# A nanobody against the scorpion toxin BmK M1

The target is the alpha-like toxin BmK M1, from a buthid scorpion: MNYLVMISFALLLMTGVESVRDAYIAKPHNCVYECARNEYCNDLCTKNGAKSGYCQWVGKYGNGCWCIELPDNVPIRVPGKCHR

The starting binder is a nanobody of 125 residues: EVQLVESGGGLVQPGGSLRLSCAASGFTFSGGIMSWVRQAPGKGLEWIGRIYPNSVTSYNPSLKSLVTISRDNSKNTLYLQMNSLRAEDTATYYCAKANPDEAYYPGAVGGLDYWGQGTTVTVSS

Predicted structure:
Amino acid sequence: MNYLVMISFALLLMTGVESVRDAYIAKPHNCVYECARNEYCNDLCTKNGAKSGYCQWVGKYGNGCWCIELPDNVPIRVPGKCHR
Amino acid sequence: EVQLVESGGGLVQPGGSLRLSCAASGFTFSGGIMSWVRQAPGKGLEWIGRIYPNSVTSYNPSLKSLVTISRDNSKNTLYLQMNSLRAEDTATYYCAKANPDEAYYPGAVGGLDYWGQGTTVTVSS
């Protein structure tokens, strides 16, 4: 580990900001949570520590829950196959 | 084809305000994740912020107090309101459409698949 990692770590501590990203929250085996309503996705995302969430209707994975500022310890849909 | 056209740039005095517009076509705008990015002369790209289909916004912390992003889905138009402009806000301002199939980290300009040609803002005393 070097000073770039130390600088990034110190910056997070000073701001109190955890590592987050925007993504489709994933259930096991790299699959999205299919959705019809924004409220369902907002509840799911915020229960998992995200700022907000909504049902993303324009994407290649169908209608899936998109989480805004989801903590990086929560699995997300990555490129590849969904095995269900 | 996706098209994004920025407008509203120009010459403003320090302390002034300006609203930029981005006219969008070629995709379902109401479902689009939209961003504003700027590039000052001789500098790299700087992410300003992002607005989601549910109208939640995320901002670059350094710019959060100076800017407001909004959208009007009935007009397929994205807006950037800027206040208290300074000389260092002189830049070309771009709107961009994110690819909804990829994760986005705060402050990243990656994953922006379609960009406008930009509108230039000059802040000069």

The site combines the toxin's strand residues Lys51, Ser52, Tyr54, Gln56, Trp66 and Ile68 with loops around its Asp22, Lys60 and Glu69. The nanobody's CDR2 lies across the strands, and its Arg50 forms a salt bridge with toxin Asp22. CDR1 touches toxin Trp66, while CDR3 reaches the toxin's Val20 to Tyr24 and Val58 to Lys60 stretches. Numbering is sequential along each chain and follows no antibody scheme.

All structures and binding effects here are computed, not measured. Each step makes one or more replacements in the reference, meaning the best binder so far.

Step 1. Tyr52Trp enlarges a CDR2 residue that hydrogen-bonds to toxin Asp22 and packs against toxin Asp22, Tyr54 and Ile68. Owing to this replacement, the complex is predicted to weaken, and the reference stands. The variant cannot be placed reliably, so its contacts are unknown, but an indole may be too large for this space.

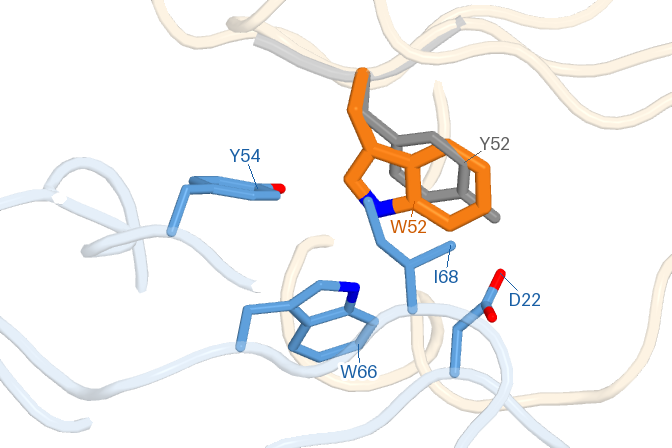
Tyr52Trp laid onto the earlier pose, with the old side chain gray, the new one orange, and toxin Asp22, Tyr54, Trp66 and Ile68 blue. Throughout, dashed lines are the polar contacts of just the one model drawn; the text goes by what most predictions agree on, which may be fewer bonds.

Step 2. Tyr104Leu changes a CDR3 residue that shares a backbone hydrogen bond with toxin Asp22 and rests against toxin Asp22 and Trp66. Compared with the reference, it is predicted to enhance affinity greatly, and it is carried forward. Leucine keeps the backbone bond and the Trp66 contact. Nearby, binder Pro100 gains a backbone hydrogen bond to toxin Gln56, and binder Asp101 reaches toxin Tyr61. The smaller side chain may let the loop seat better.

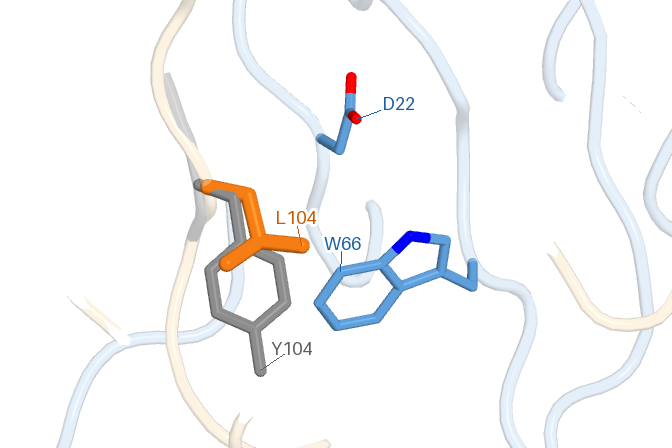
Tyr104Leu beside toxin Asp22 and Trp66.

Step 3. Ser58Gly removes a CDR2 hydroxyl that hydrogen-bonds to toxin Glu69. The modelled result is essentially unaltered binding, and serine stays. Glycine makes no lasting contact, which suggests the bond is worth little, as is common where water competes.

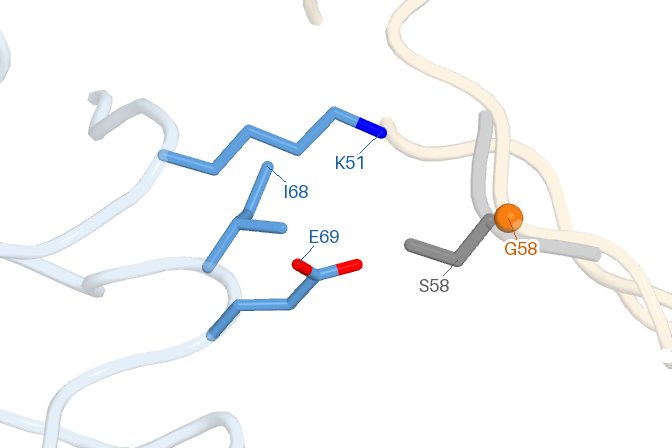
Ser58Gly near toxin Lys51, Ile68 and Glu69.

Step 4. Ala103Pro and Gly110Glu come together in CDR3. The alanine only grazes toxin Arg21, Asp22, Ala23 and Ile76, and the glycine has no steady partner. With both replacements, the binder likely ranks above the reference, and takes its place. Pro103 packs against toxin Ala23 and Ile76, Glu110 stays off the target, and binder Asp101 loses toxin Tyr61. Proline may stiffen the loop while adding nonpolar contact, but the two effects cannot be separated.

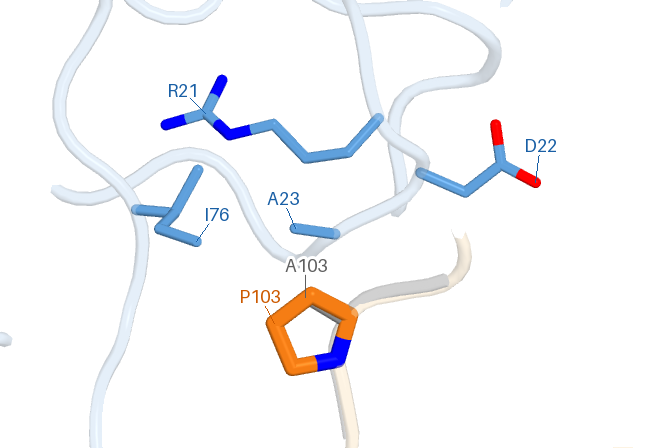
Ala103Pro with toxin Arg21, Asp22, Ala23 and Ile76.

Step 5. Val56Ile adds a carbon to a CDR2 side chain lying against toxin Lys51 and Ile68. The complex is predicted to hold about as before, so valine remains. Isoleucine touches the same residues, and its extra bulk apparently finds nothing useful to fill.

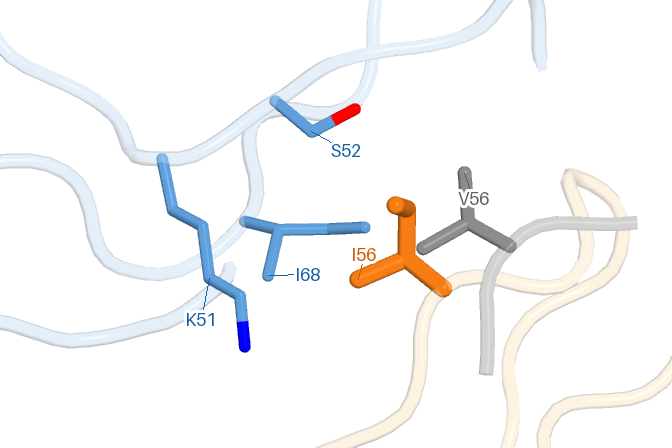
Val56Ile beside toxin Lys51, Ser52 and Ile68.

Step 6. Asp101Tyr replaces a CDR3 carboxylate that sits against toxin Gly59 and Lys60 and hydrogen-bonds to the Lys60 backbone. It is predicted to reduce affinity relative to the reference and is dropped. Tyrosine instead packs against toxin Val58 and bonds to its backbone, while binder Pro100 loses toxin Val58 and Gly59. A short acidic group probably suits this lysine-bearing loop better than a large neutral ring.

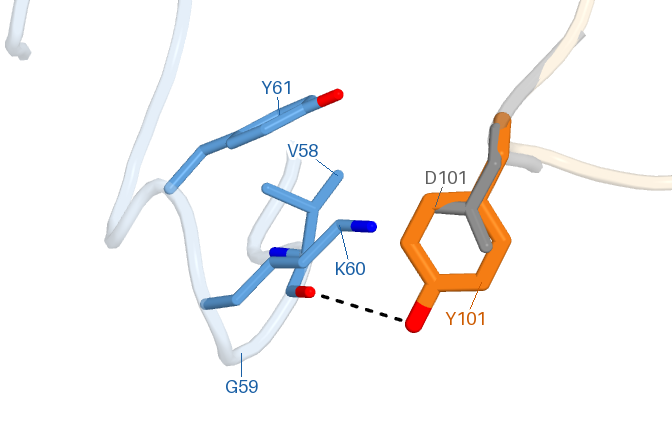
Asp101Tyr with toxin Val58, Gly59, Lys60 and Tyr61.

Step 7. Pro106Gly removes a CDR3 ring that rests on toxin Val20. The calculation gives impaired binding, and proline is retained. Glycine holds no steady contact, so the likely cost is lost packing, perhaps with added loop flexibility.

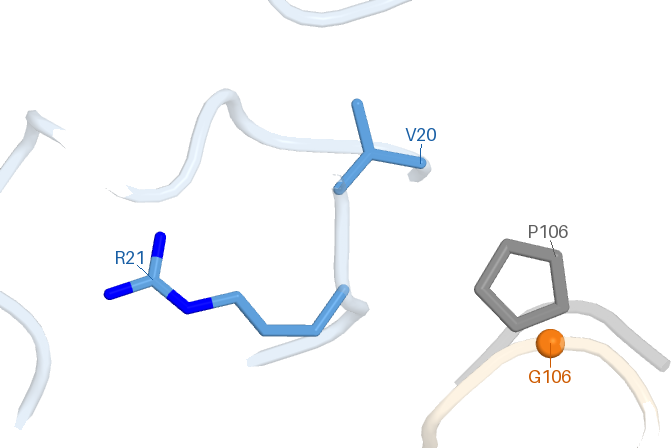
Pro106Gly near toxin Val20 and Arg21.

Step 8. Asn54Met is paired with Asp101Tyr. In CDR2, the asparagine hydrogen-bonds to toxin Ser52 and leans on toxin Tyr54, while the aspartate holds toxin Gly59 and Lys60. With this pair, the binder likely ranks far below the reference, and neither is kept. Methionine merely brushes toxin Asn38. Tyrosine touches toxin Gly59 and Lys60 without the backbone bond, and binder Pro100 again loses its packing. The drop exceeds that of Asp101Tyr alone, suggesting that the asparagine matters too.

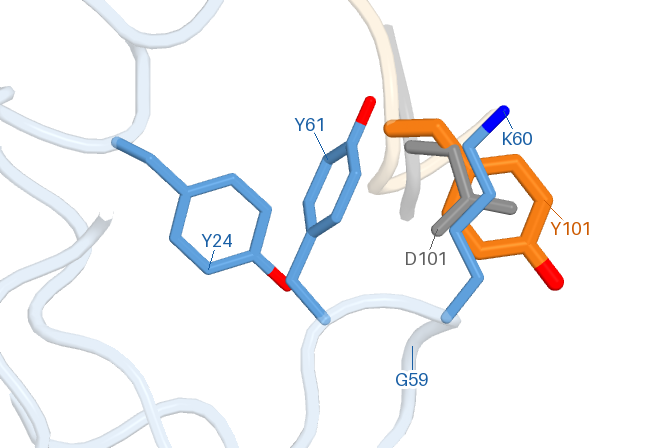
Asp101Tyr with toxin Tyr24, Gly59, Lys60 and Tyr61.

Step 9. Leu104Tyr restores the starting residue where leucine now packs against toxin Asp22 and pairs with its backbone. Owing to this reversal, the modelled complex weakens, and leucine stays. Tyrosine makes the same contacts, so they do not explain the difference, although its direction agrees with step 2.

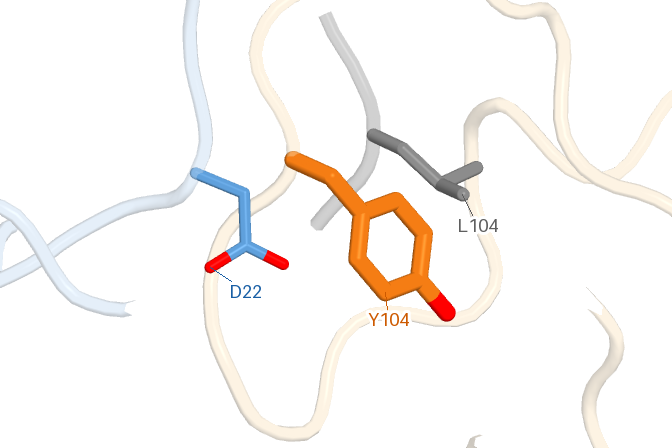
Leu104Tyr beside toxin Asp22.

Step 10. Tyr52Ile and Pro53Val change CDR2 neighbours that both lie against toxin Tyr54. The binder's tyrosine also bonds to toxin Asp22 and touches toxin Ile68. The pair is predicted to reduce affinity sharply, leaving the reference in place. No dependable binding geometry emerges. Losing the polar ring, the proline's backbone restraint, or both could be responsible.

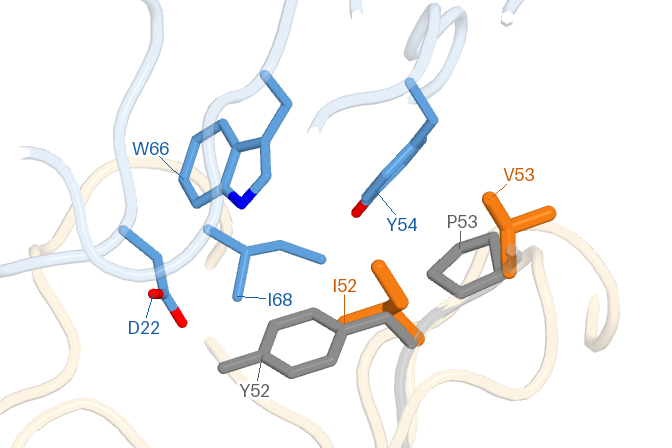
Tyr52Ile and Pro53Val laid onto the earlier pose, with toxin Asp22, Tyr54, Trp66 and Ile68.

Step 11. Thr57Asp puts a charge on a CDR2 residue whose backbone hydrogen-bonds to toxin Lys51. The prediction is severely impaired binding, and threonine is kept. The local bond survives, but binder Pro100 loses its bond to toxin Gln56 and its contact with toxin Gly59. Local contacts do not account for this, and the effect may be indirect, through the shape of CDR2.

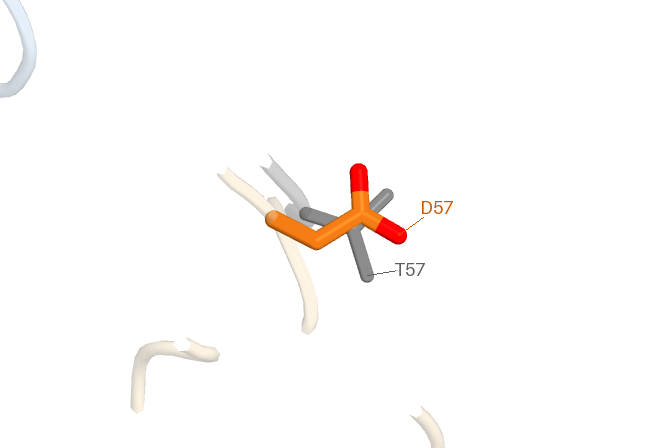
Thr57Asp, with no toxin residue close enough to be drawn.

Step 12. Ile33Phe enlarges the CDR1 residue that meets toxin Trp66. With it, the binder likely falls far below the reference, which stands. Phenylalanine touches toxin Gln56 and Trp66, and binder Tyr52 also reaches that tryptophan. However, binder Asn54 and Pro100 lose their bonds to toxin Ser52 and Gln56, and binder Val56 leaves toxin Lys51. The ring probably acts as a wedge, gaining contact locally at the expense of both other loops.

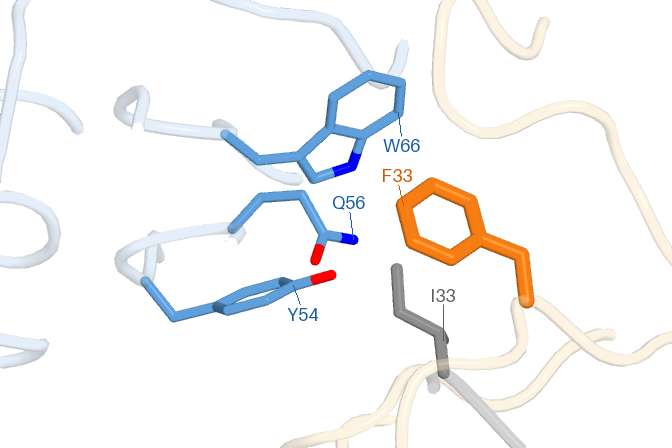
Ile33Phe beside toxin Tyr54, Gln56 and Trp66.

Step 13. Glu102Ile removes a CDR3 charge that only skims toxin Trp66. The complex is expected to stay about as stable, and the reference is unchanged. Isoleucine makes just glancing contact with toxin Asp22 and Trp66, so neither side chain seems to contribute much.

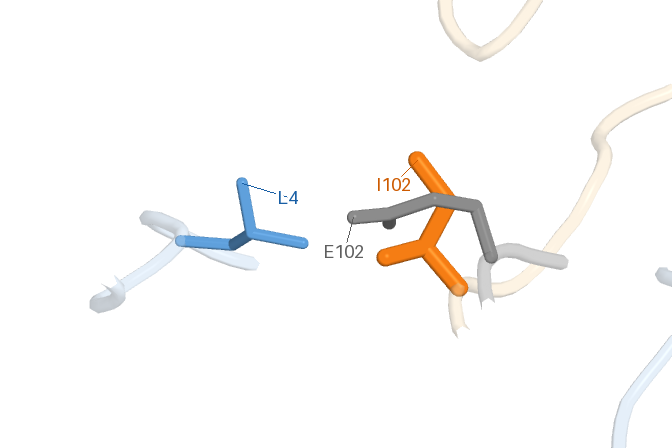
Glu102Ile with toxin Leu4.

Step 14. Ser58Tyr places a ring where the CDR2 serine bonds to toxin Glu69. Compared with the reference, it is predicted to reduce affinity greatly, and is dropped. Tyrosine packs against toxin Lys51, Ile68 and Glu69, but that lysine loses its contact with binder Val56 and its bond to the backbone of binder Thr57. Since glycine is tolerated here, crowding is a likelier cause than loss of the serine's bond.

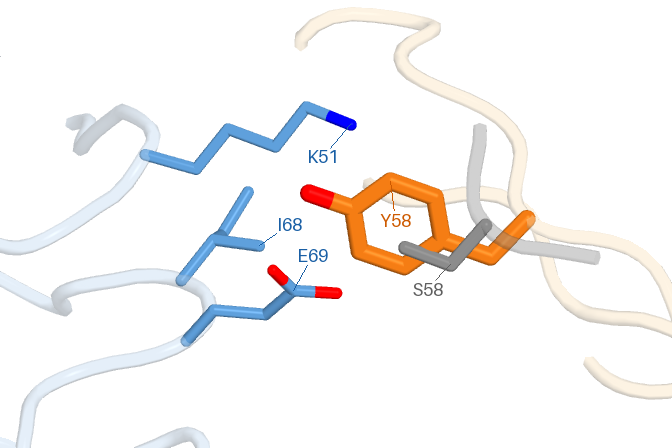
Ser58Tyr with toxin Lys51, Ile68 and Glu69.

Step 15. Pro106Met exchanges the CDR3 ring on toxin Val20 for a flexible chain. Computed binding is essentially unaltered, and proline stays. Methionine lies against toxin Glu69 instead, and binder Val56 picks up toxin Ser52. The new packing may offset the old, which glycine cannot do.

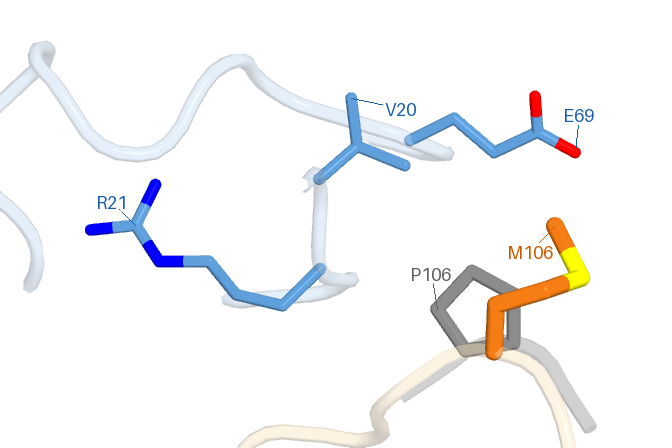
Pro106Met near toxin Val20, Arg21 and Glu69.

Step 16. Pro106Tyr puts an aromatic residue at the same contact with toxin Val20. The binder likely ranks alongside the reference, which is retained. Tyrosine touches toxin Val20 and Glu69 and forms a backbone-to-backbone hydrogen bond with the valine. These additions bring no clear gain, perhaps because they only repay the loss of proline's rigidity.

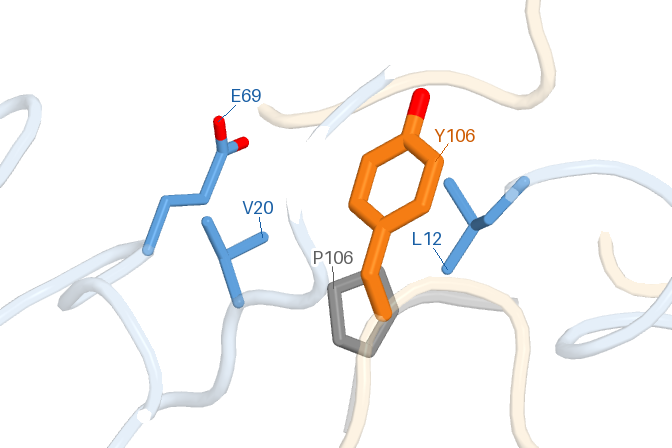
Pro106Tyr, with the old binder laid onto the new pose, near toxin Leu12, Val20 and Glu69.

Step 17. Asp101Thr puts a small neutral residue where the aspartate contacts toxin Gly59 and bonds to the toxin Lys60 backbone. Owing to it, the complex is predicted to weaken, so aspartate remains. Threonine keeps only packing against the lysine. Binder Pro100 trades its bond to toxin Gln56 for simple contact and loses toxin Gly59. With both small and large substitutes disfavoured, the carboxylate itself appears to matter.

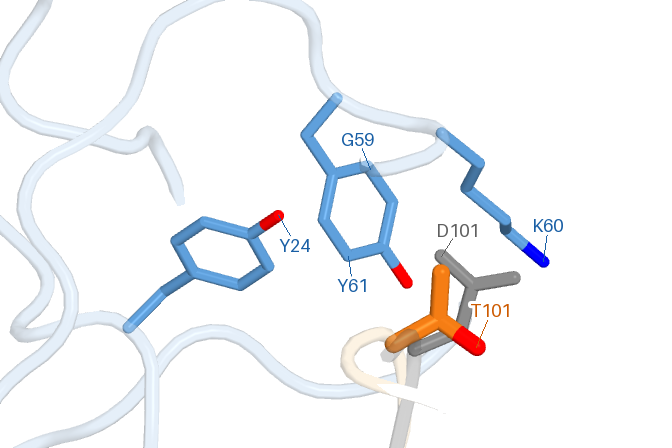
Asp101Thr with toxin Tyr24, Gly59, Lys60 and Tyr61.

Step 18. Tyr52His shrinks the CDR2 ring that bonds to toxin Asp22 and lies against toxin Tyr54 and Ile68. It is predicted to enhance affinity, and the variant becomes the reference. Histidine keeps those contacts and adds toxin Trp66. Binder Val56 gains toxin Ser52, while binder Leu104 stops packing against toxin Asp22. A compact polar ring probably fits this space better while still satisfying the carboxylate.

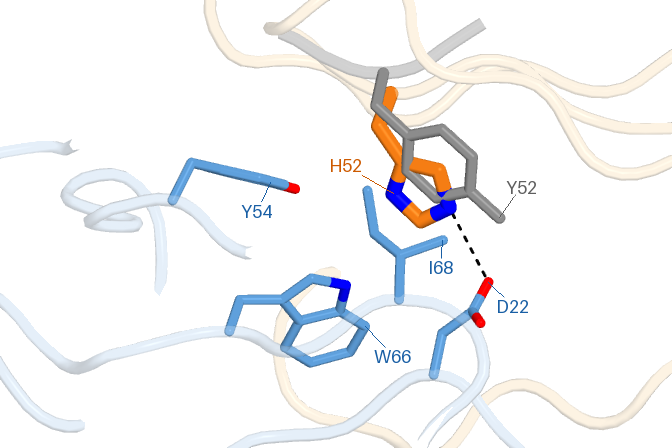
Tyr52His among toxin Asp22, Tyr54, Trp66 and Ile68.

Step 19. Gly31Asn adds a side chain where CDR1 scarcely reaches toxin Val58. The model shows about the same binding, and glycine stays. Asparagine does pack against that valine, but the contact seems too peripheral to count.

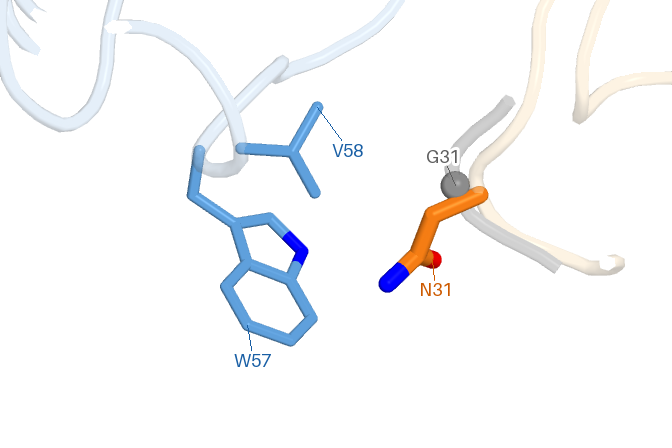
Gly31Asn near toxin Trp57 and Val58.

The best design is that of step 18, which carries Tyr52His, Ala103Pro, Tyr104Leu and Gly110Glu and is predicted to bind far better than the start.

Its sequence is: EVQLVESGGGLVQPGGSLRLSCAASGFTFSGGIMSWVRQAPGKGLEWIGRIHPNSVTSYNPSLKSLVTISRDNSKNTLYLQMNSLRAEDTATYYCAKANPDEPLYPGAVEGLDYWGQGTTVTVSS

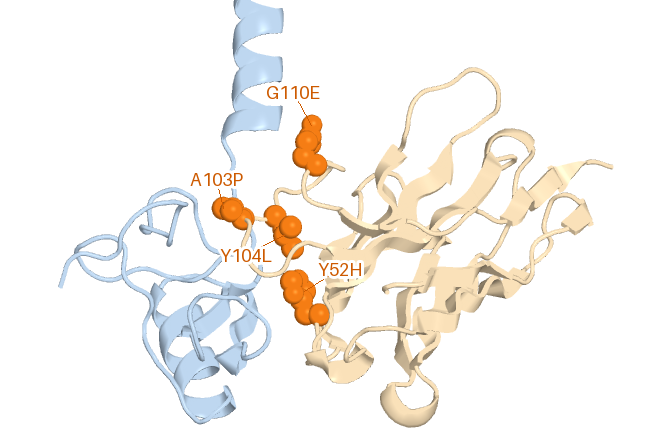
The whole final complex, with the toxin pale blue, the binder pale orange, and side chains that differ from the start as orange spheres.

The predictions favor a binder that surrounds toxin Asp22 with a salt bridge from Arg50, a hydrogen bond from a compact polar ring at 52, and a backbone bond from 104, where leucine outranks tyrosine. Against the toxin's strands, they favor moderate size: binder Ile33, valine or isoleucine at 56, and a small residue at 58, with Thr57 and probably Asn54 retained. In CDR3 they favor aspartate at 101 to hold the toxin's Lys60 backbone, and a side chain at 106 that can pack, whether proline, methionine or tyrosine. Binder Pro103 and Glu110 are supported only as a pair.

They disfavor bulky rings at binder positions 33, 58 and 101, tryptophan at 52, aspartate at 57 and glycine at 106. Extra local contact is not enough to improve predicted binding, especially when it costs the hydrogen bonds to toxin Lys51, Ser52, Gln56 or Lys60.